A nanobody against an actinomycete head-tail adaptor protein

Exposed aromatic and aliphatic side chains on beta strands, bordered by charged groups and loops, pose a mixed chemical problem: a partner must cover the nonpolar surface while satisfying the polar atoms around it. The head-tail adaptor protein from Actinomycetes presented such a site to a nanobody.

Target sequence: MMFYGESVVVRTAGTVTDPYSGQAVPSWDATPIERTVDNVLVADGGSTEPQQDARNSVDSDFDLIFQAGSVPPSAQDRVVVRGLVCEVAGRPFLWRWPGSGDDAGTVVKVKIREG

Starting nanobody: QVQLVESGGGLVQAGGSLRLSCAVSGRTSRVISVGWFRQAPGKEREFVAGIILAFDKTYVADSAKGRFTISRDNAKNSVYLQMDSLKPEDTALYYCAADVTPNSPGIPLSLDADYWGQGTQVTVSS

Co-folded model of the target and the binder:
Amino acid sequence: MMFYGESVVVRTAGTVTDPYSGQAVPSWDATPIERTVDNVLVADGGSTEPQQDARNSVDSDFDLIFQAGSVPPSAQDRVVVRGLVCEVAGRPFLWRWPGSGDDAGTVVKVKIREG
Amino acid sequence: QVQLVESGGGLVQAGGSLRLSCAVSGRTSRVISVGWFRQAPGKEREFVAGIILAFDKTYVADSAKGRFTISRDNAKNSVYLQMDSLKPEDTALYYCAADVTPNSPGIPLSLDADYWGQGTQVTVSS
């Protein structure tokens, strides 16, 4: 059968008070903020490069496509994919429909975070 | 590998309808998007309609909007293009195209799509 979407969990670092400034700052030592995103396309990642253009080569374990209108992870977030904690690799980028340029989704490449 | 086989083309009068089919075989679990392109004699190949399978999200090019509908049948591993209110300017060779994972960033279903069918001819007489 052709692809169906999967659910992933986006983790954003929690906050702690910076003893230097007194301001809330992100920390992975704090409890992360979690949100589940449904209907994410989860595809095998890889180092397969375009034959004619290696500029966009980013090694990834999964390539995630978030549909238009959902909130994709930021570059600093972690994503739990099939029970595996992953980090965002490279910069997320937009997928756009031909002609119109309408937002077709956001591509996020991730790598498994091994302890 | 993925193979794409189009069918359903033919000769039809203006105002008529046709349904094109794209049968997808091989590593079908790797296919993320399927779409239709067309090429009229002397013209460049152009996008007609596409579907991102995981989202059931479709898009139809402006030239066909309101007249063409793209759909899928997972049980048959097939994608369809229903073409209504056909015009002579719709005459072209229609190609099915597919993207698989992992793939290039940018746009779904471009002229650099990973796999292409051999095409099916649609001829609309005035």

All structures and effects described here were computed, and none was confirmed by experiment. Each mutant of the binder was made from, and compared with, the best design so far, called the incumbent. Numbering is sequential along each chain and follows no antibody scheme.

V31→I lengthened a CDR1 residue that only grazed target F3. The predicted effect was neutral, and the starting design stayed. Isoleucine remained just as peripheral, while binder I32 lost its packing on target F3 and binder R30 its salt bridge to target D44, suggesting that neither contact was decisive.

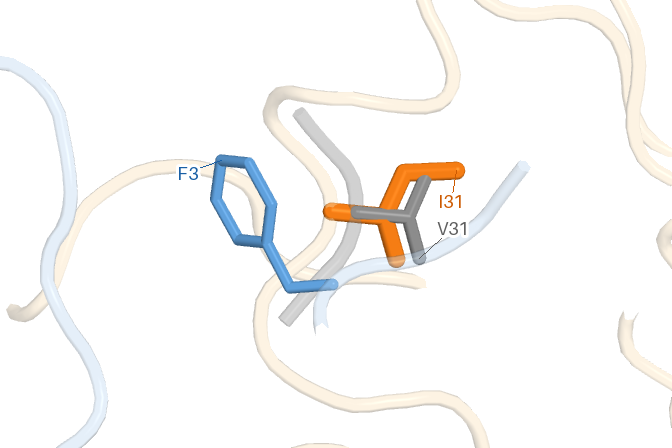
V31→I beside target F3, with the old side chain gray, the new one orange and the target blue. Throughout, dashed lines are the polar contacts of just the one model drawn; the discussion ignores those that don't recur across predictions.

I51→M and F55→S came together in CDR2, where the isoleucine had brushed target W97 and the phenylalanine had rested on target L41, I65 and Q67. The pair was expected to hurt. No reliable arrangement of the complex emerged. Removing the ring from a largely nonpolar patch was a plausible cause, though neither substitution was tested alone.

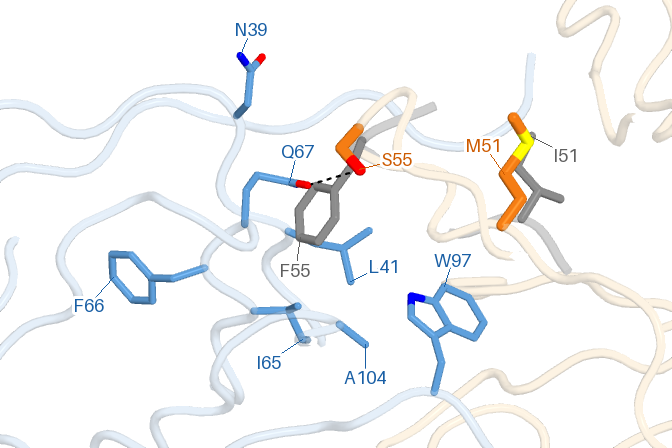
F55→S and I51→M with target L41, I65, Q67 and W97.

F55→M replaced the same ring, this time alongside Y59→M, which removed a tyrosine that lay against target W97 and S100 and hydrogen-bonded to the serine. The predicted effect was negative. The mutant could not be placed with confidence, perhaps because flexible methionines were poor stand-ins for flat, rigid rings.

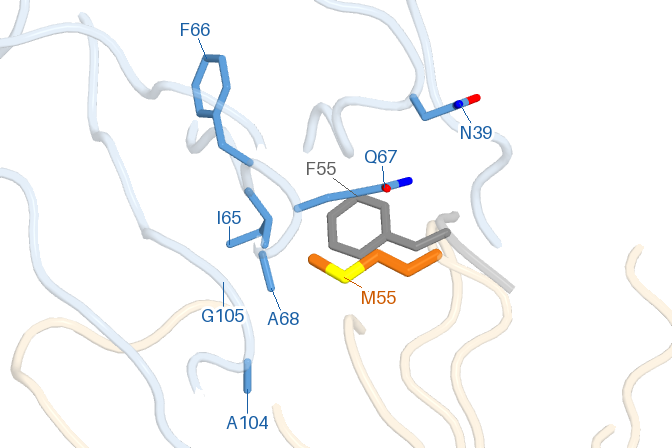
F55→M among target N39, I65, F66 and Q67.

F55→W, made alone, enlarged the ring over target L41, I65 and Q67. This was expected to help, and the mutant became the incumbent. Tryptophan kept those partners, reached target F66 and formed a hydrogen bond to the backbone of target N39. The indole probably suited the patch by combining a broader face with a donor that phenylalanine lacks. Nearby, binder A54 shifted from target L41 to Y4.

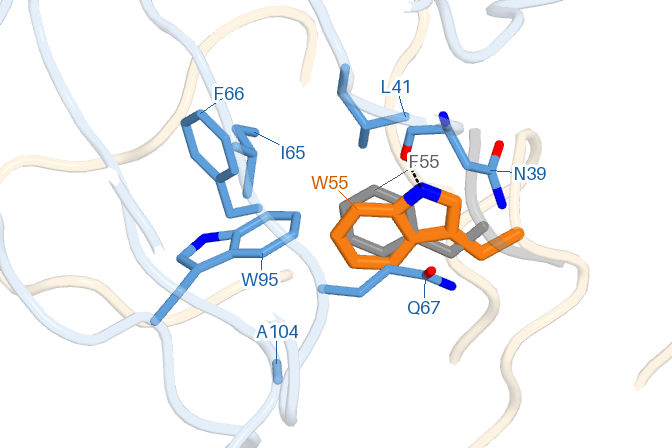
F55→W with target N39, L41, I65, F66 and Q67.

A54→N altered that alanine against target Y4, and G106→F replaced a CDR3 glycine whose backbone was hydrogen-bonded to that of target R96. Together they had a negative predicted effect. Asparagine bonded to the target N39 backbone and met L41, whereas phenylalanine lay on target F93 without the bond to R96. That loss may have outweighed the added contacts.

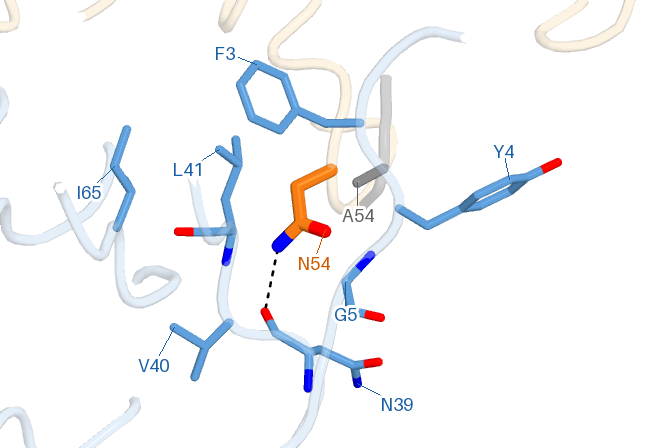
A54→N near target Y4, N39 and L41.

In CDR3, P102→M exchanged a proline seated on target D63, I65 and V107. Essentially no change was predicted, so proline was retained. Methionine covered the same residues and reached target W95, but binder I32 lost touch with target I65, possibly an even trade.

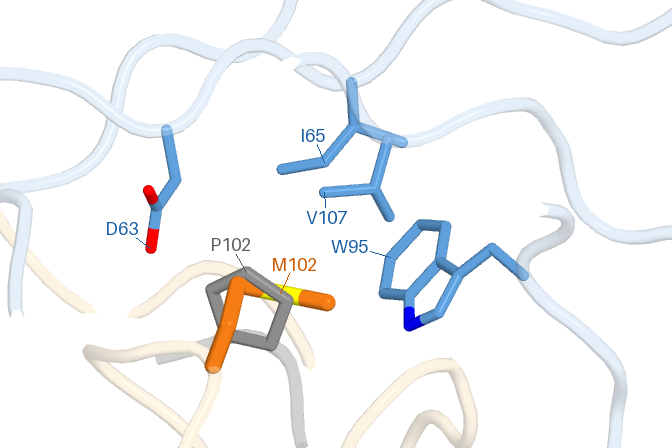
P102→M against target D63, I65, W95 and V107.

I52→G removed a CDR2 side chain lying against target W95 and W97, while A54→K put a charge in place of the alanine on target Y4. The predicted effect was strongly negative. No dependable model of the complex was obtained. Uncovering the tryptophans or crowding a lysine into the interface could each have been responsible.

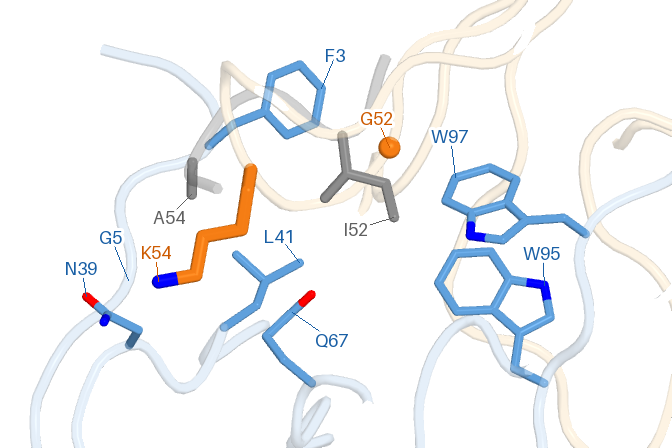
A54→K and I52→G with target N39, L41, W95 and W97.

N103→F and L109→Y introduced rings where CDR3 had made only glancing contact, the asparagine with target F93 and the leucine with target W97 and P98. They were expected to hurt badly. The phenylalanine spread over target D63, F93, W95, V107 and K109, and the tyrosine met W97. However, binder I32 left target W95, binder P108 left target R96, and binder Y59 lost its hydrogen bond, suggesting that the added bulk disturbed the existing fit.

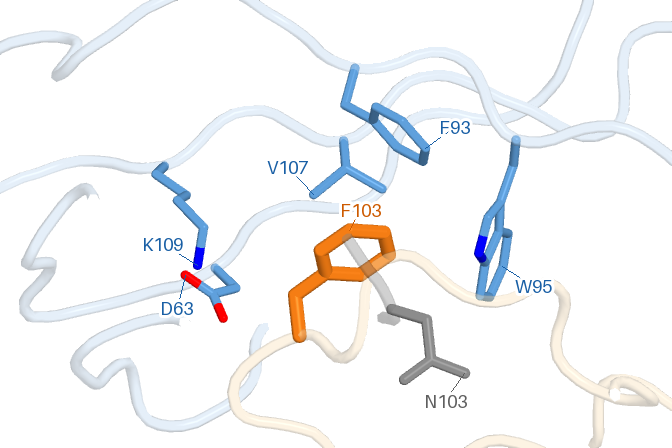
N103→F with target D63, F93, W95, V107 and K109, the old binder laid onto the new pose.

I52→M changed the isoleucine on target W95 and W97, and T101→Y enlarged a CDR3 residue with no persistent partner. A large negative effect was predicted. The binder's placement became uncertain, leaving no contacts from which to tell which substitution mattered.

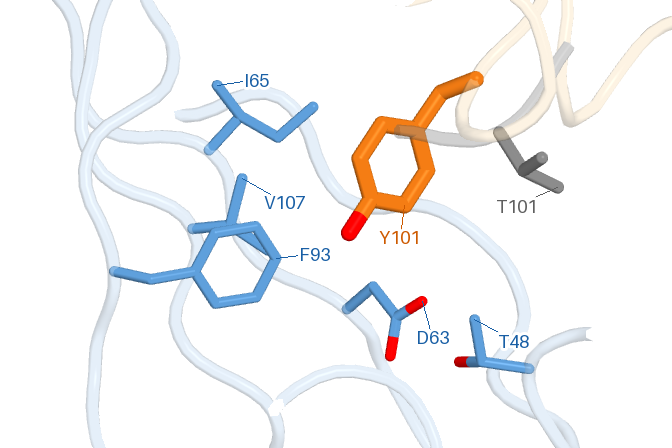
T101→Y near target D63, I65, F93 and V107.

N103→S shortened the asparagine at the edge of target F93, and I107→T added a hydroxyl at a position that had rested on target P98. The predicted effect was positive, and both entered the incumbent. Serine only skimmed target F93, W95 and K109. Threonine hydrogen-bonded through its backbone to target W95 and also bonded to the backbone of target R96. Better polar pairing along this strand may have contributed, although the substitutions were not separated.

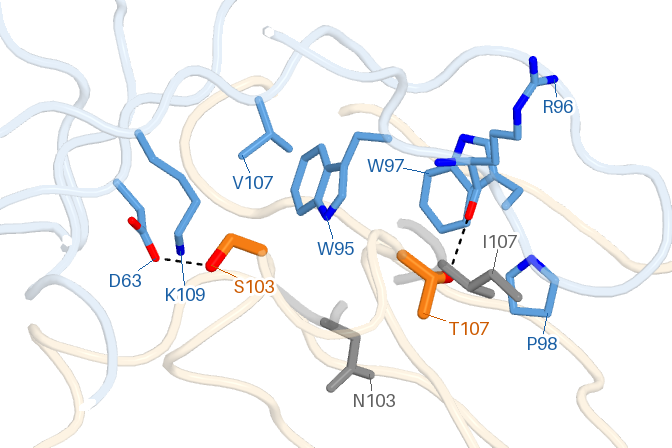
I107→T and N103→S with target W95, R96, P98 and K109.

T107→W then exchanged the threonine bonded to target W95 and R96 for a large ring. It was expected neither to help nor to hurt, and threonine stayed. Tryptophan gave up the hydrogen bonds and lay across target R96, W97, P98 and G101, so packing apparently could compensate for polar contacts here.

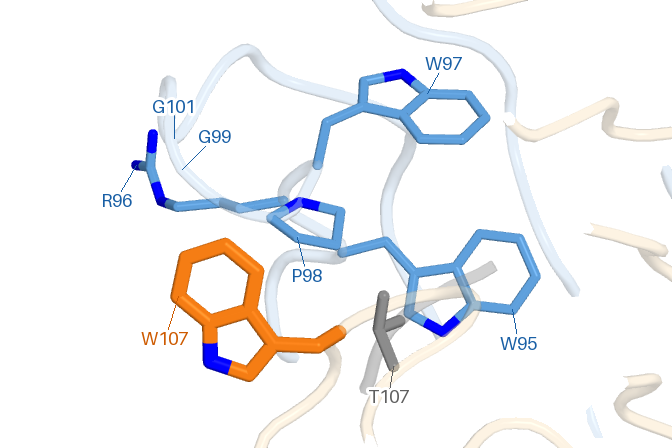
T107→W beside target R96, W97, P98 and G101.

W55→T removed the indole that bonded to target N39 and by now covered L41, I65, F66, Q67 and W95. With it, Y59→V removed the tyrosine touching target W97, S100 and D102. The predicted effect was severely negative, and no trustworthy pose remained. Short branched side chains presumably could not span the surfaces that the rings had covered.

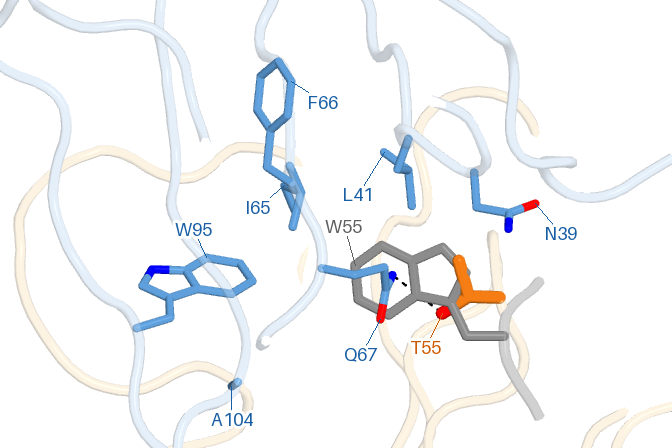
W55→T with target N39, L41, I65, Q67 and W95.

I52→L moved a branch in the side chain on target W95 and W97, and G106→L replaced the glycine paired with target R96. This mutant was expected to hurt greatly. Both leucines preserved those interactions, so the local contacts did not explain the result. Elsewhere binder I32 lost target W95, and binder V24 and L53 lost target M1, hinting at a wider shift.

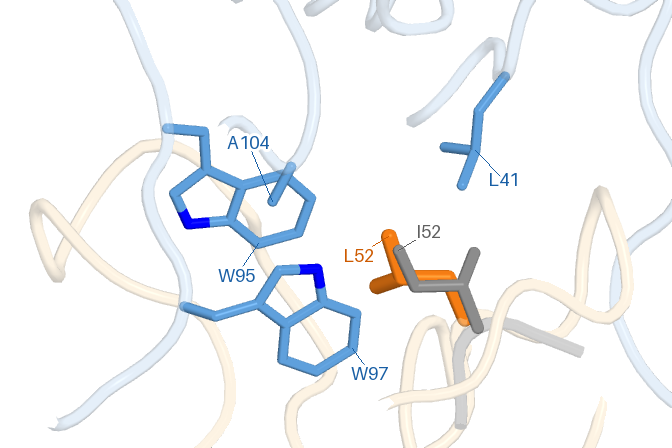
I52→L against target L41, W95 and W97.

L53→A trimmed a CDR2 residue on target M1, while S103→L enlarged the serine that skimmed target F93, W95 and K109. The predicted effect was negative. Alanine still met target M1, and leucine packed against target D63, I65, W95 and V107, its backbone bonding to D63 and K109. Yet binder W55 lost target W95 and the binder's R30 salt bridge broke. As with phenylalanine, bulk at position 103 may have cost more than it supplied.

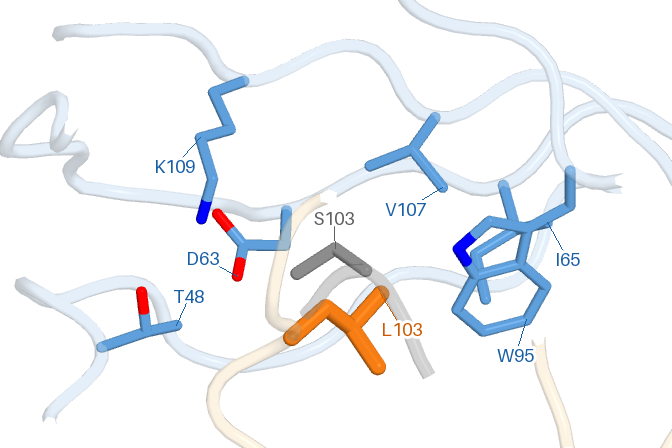
S103→L among target D63, I65, W95, V107 and K109.

S33→A changed a CDR1 residue without a stable target contact, and P108→V replaced a CDR3 proline lying on target W95, R96, W97 and A104. The combination was expected to help and became the incumbent. Alanine remained out of steady contact. Valine kept to target W95, R96 and W97 and added a main-chain hydrogen bond with R96, plausibly using the amide hydrogen that proline lacks. Binder T28 and V31 also gained backbone bonds to target M1 and M2, respectively, so either substitution could have contributed.

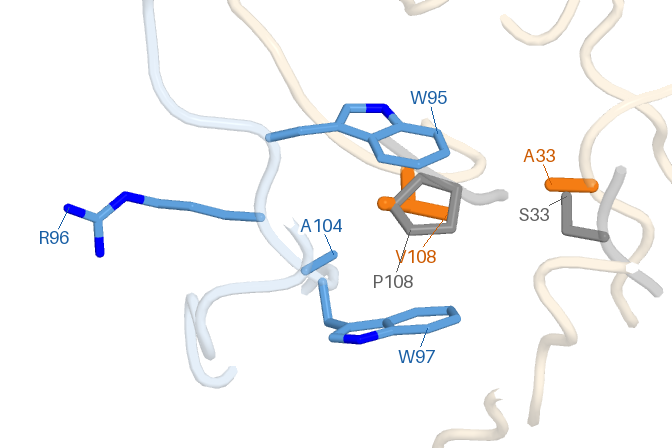
P108→V and S33→A with target W95, R96, W97 and A104.

S29→F enlarged a CDR1 serine that lightly touched target M1 and M2, and V108→D replaced the valine on target W95, R96 and W97. The predicted effect was strongly negative. Phenylalanine stayed marginal, while aspartate lost the packing and the backbone bond and scarcely reached target R96. The cost of stripping water from a carboxylate beside the tryptophans was a likely reason.

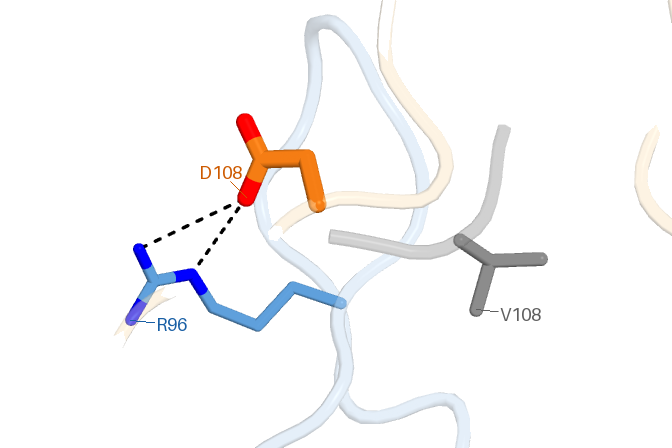
V108→D beside target R96, the old binder laid onto the new pose.

The best design overall carried S33→A, F55→W, N103→S, I107→T and P108→V. Their combined predicted effect was strongly positive relative to the start, and the interface was modelled with confidence.

Final nanobody: QVQLVESGGGLVQAGGSLRLSCAVSGRTSRVIAVGWFRQAPGKEREFVAGIILAWDKTYVADSAKGRFTISRDNAKNSVYLQMDSLKPEDTALYYCAADVTPSSPGTVLSLDADYWGQGTQVTVSS

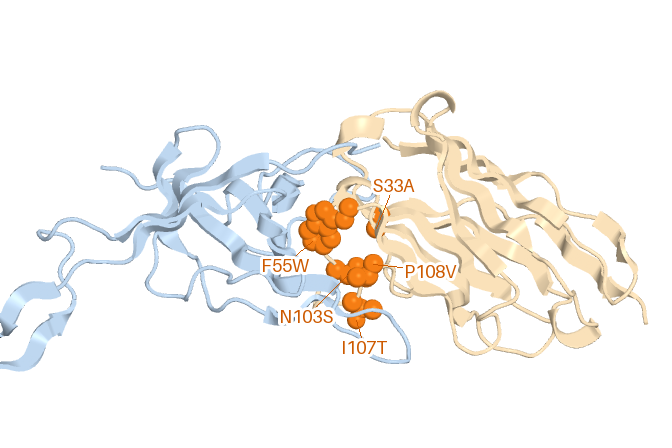
The final complex, with the target pale blue, the binder pale orange and the substituted side chains as orange spheres.

The predictions favored a binder that covered two nonpolar patches and paired with the target's backbone. Over target L41, I65 and F66, they preferred tryptophan at binder position 55, the only gain traced to a single substitution. Around target W95, W97 and P98, the interface rested on the binder's aliphatic I32, I52 and V108 and aromatic F47 and Y59. Binder G106 and V108 bonded to the backbone of target R96, while CDR1 and binder A54 paired with the target's amino terminus. Binder positions 31, 102 and 107 tolerated the larger side chains tried.

The changes to avoid were inferred from paired substitutions and were therefore less certain: losing the ring at binder position 55 or 59, replacing I52 or G106, enlarging position 54 or 103, and placing an acid at 108. Additional contacts were no guarantee of better predicted binding when they came at the expense of established ones.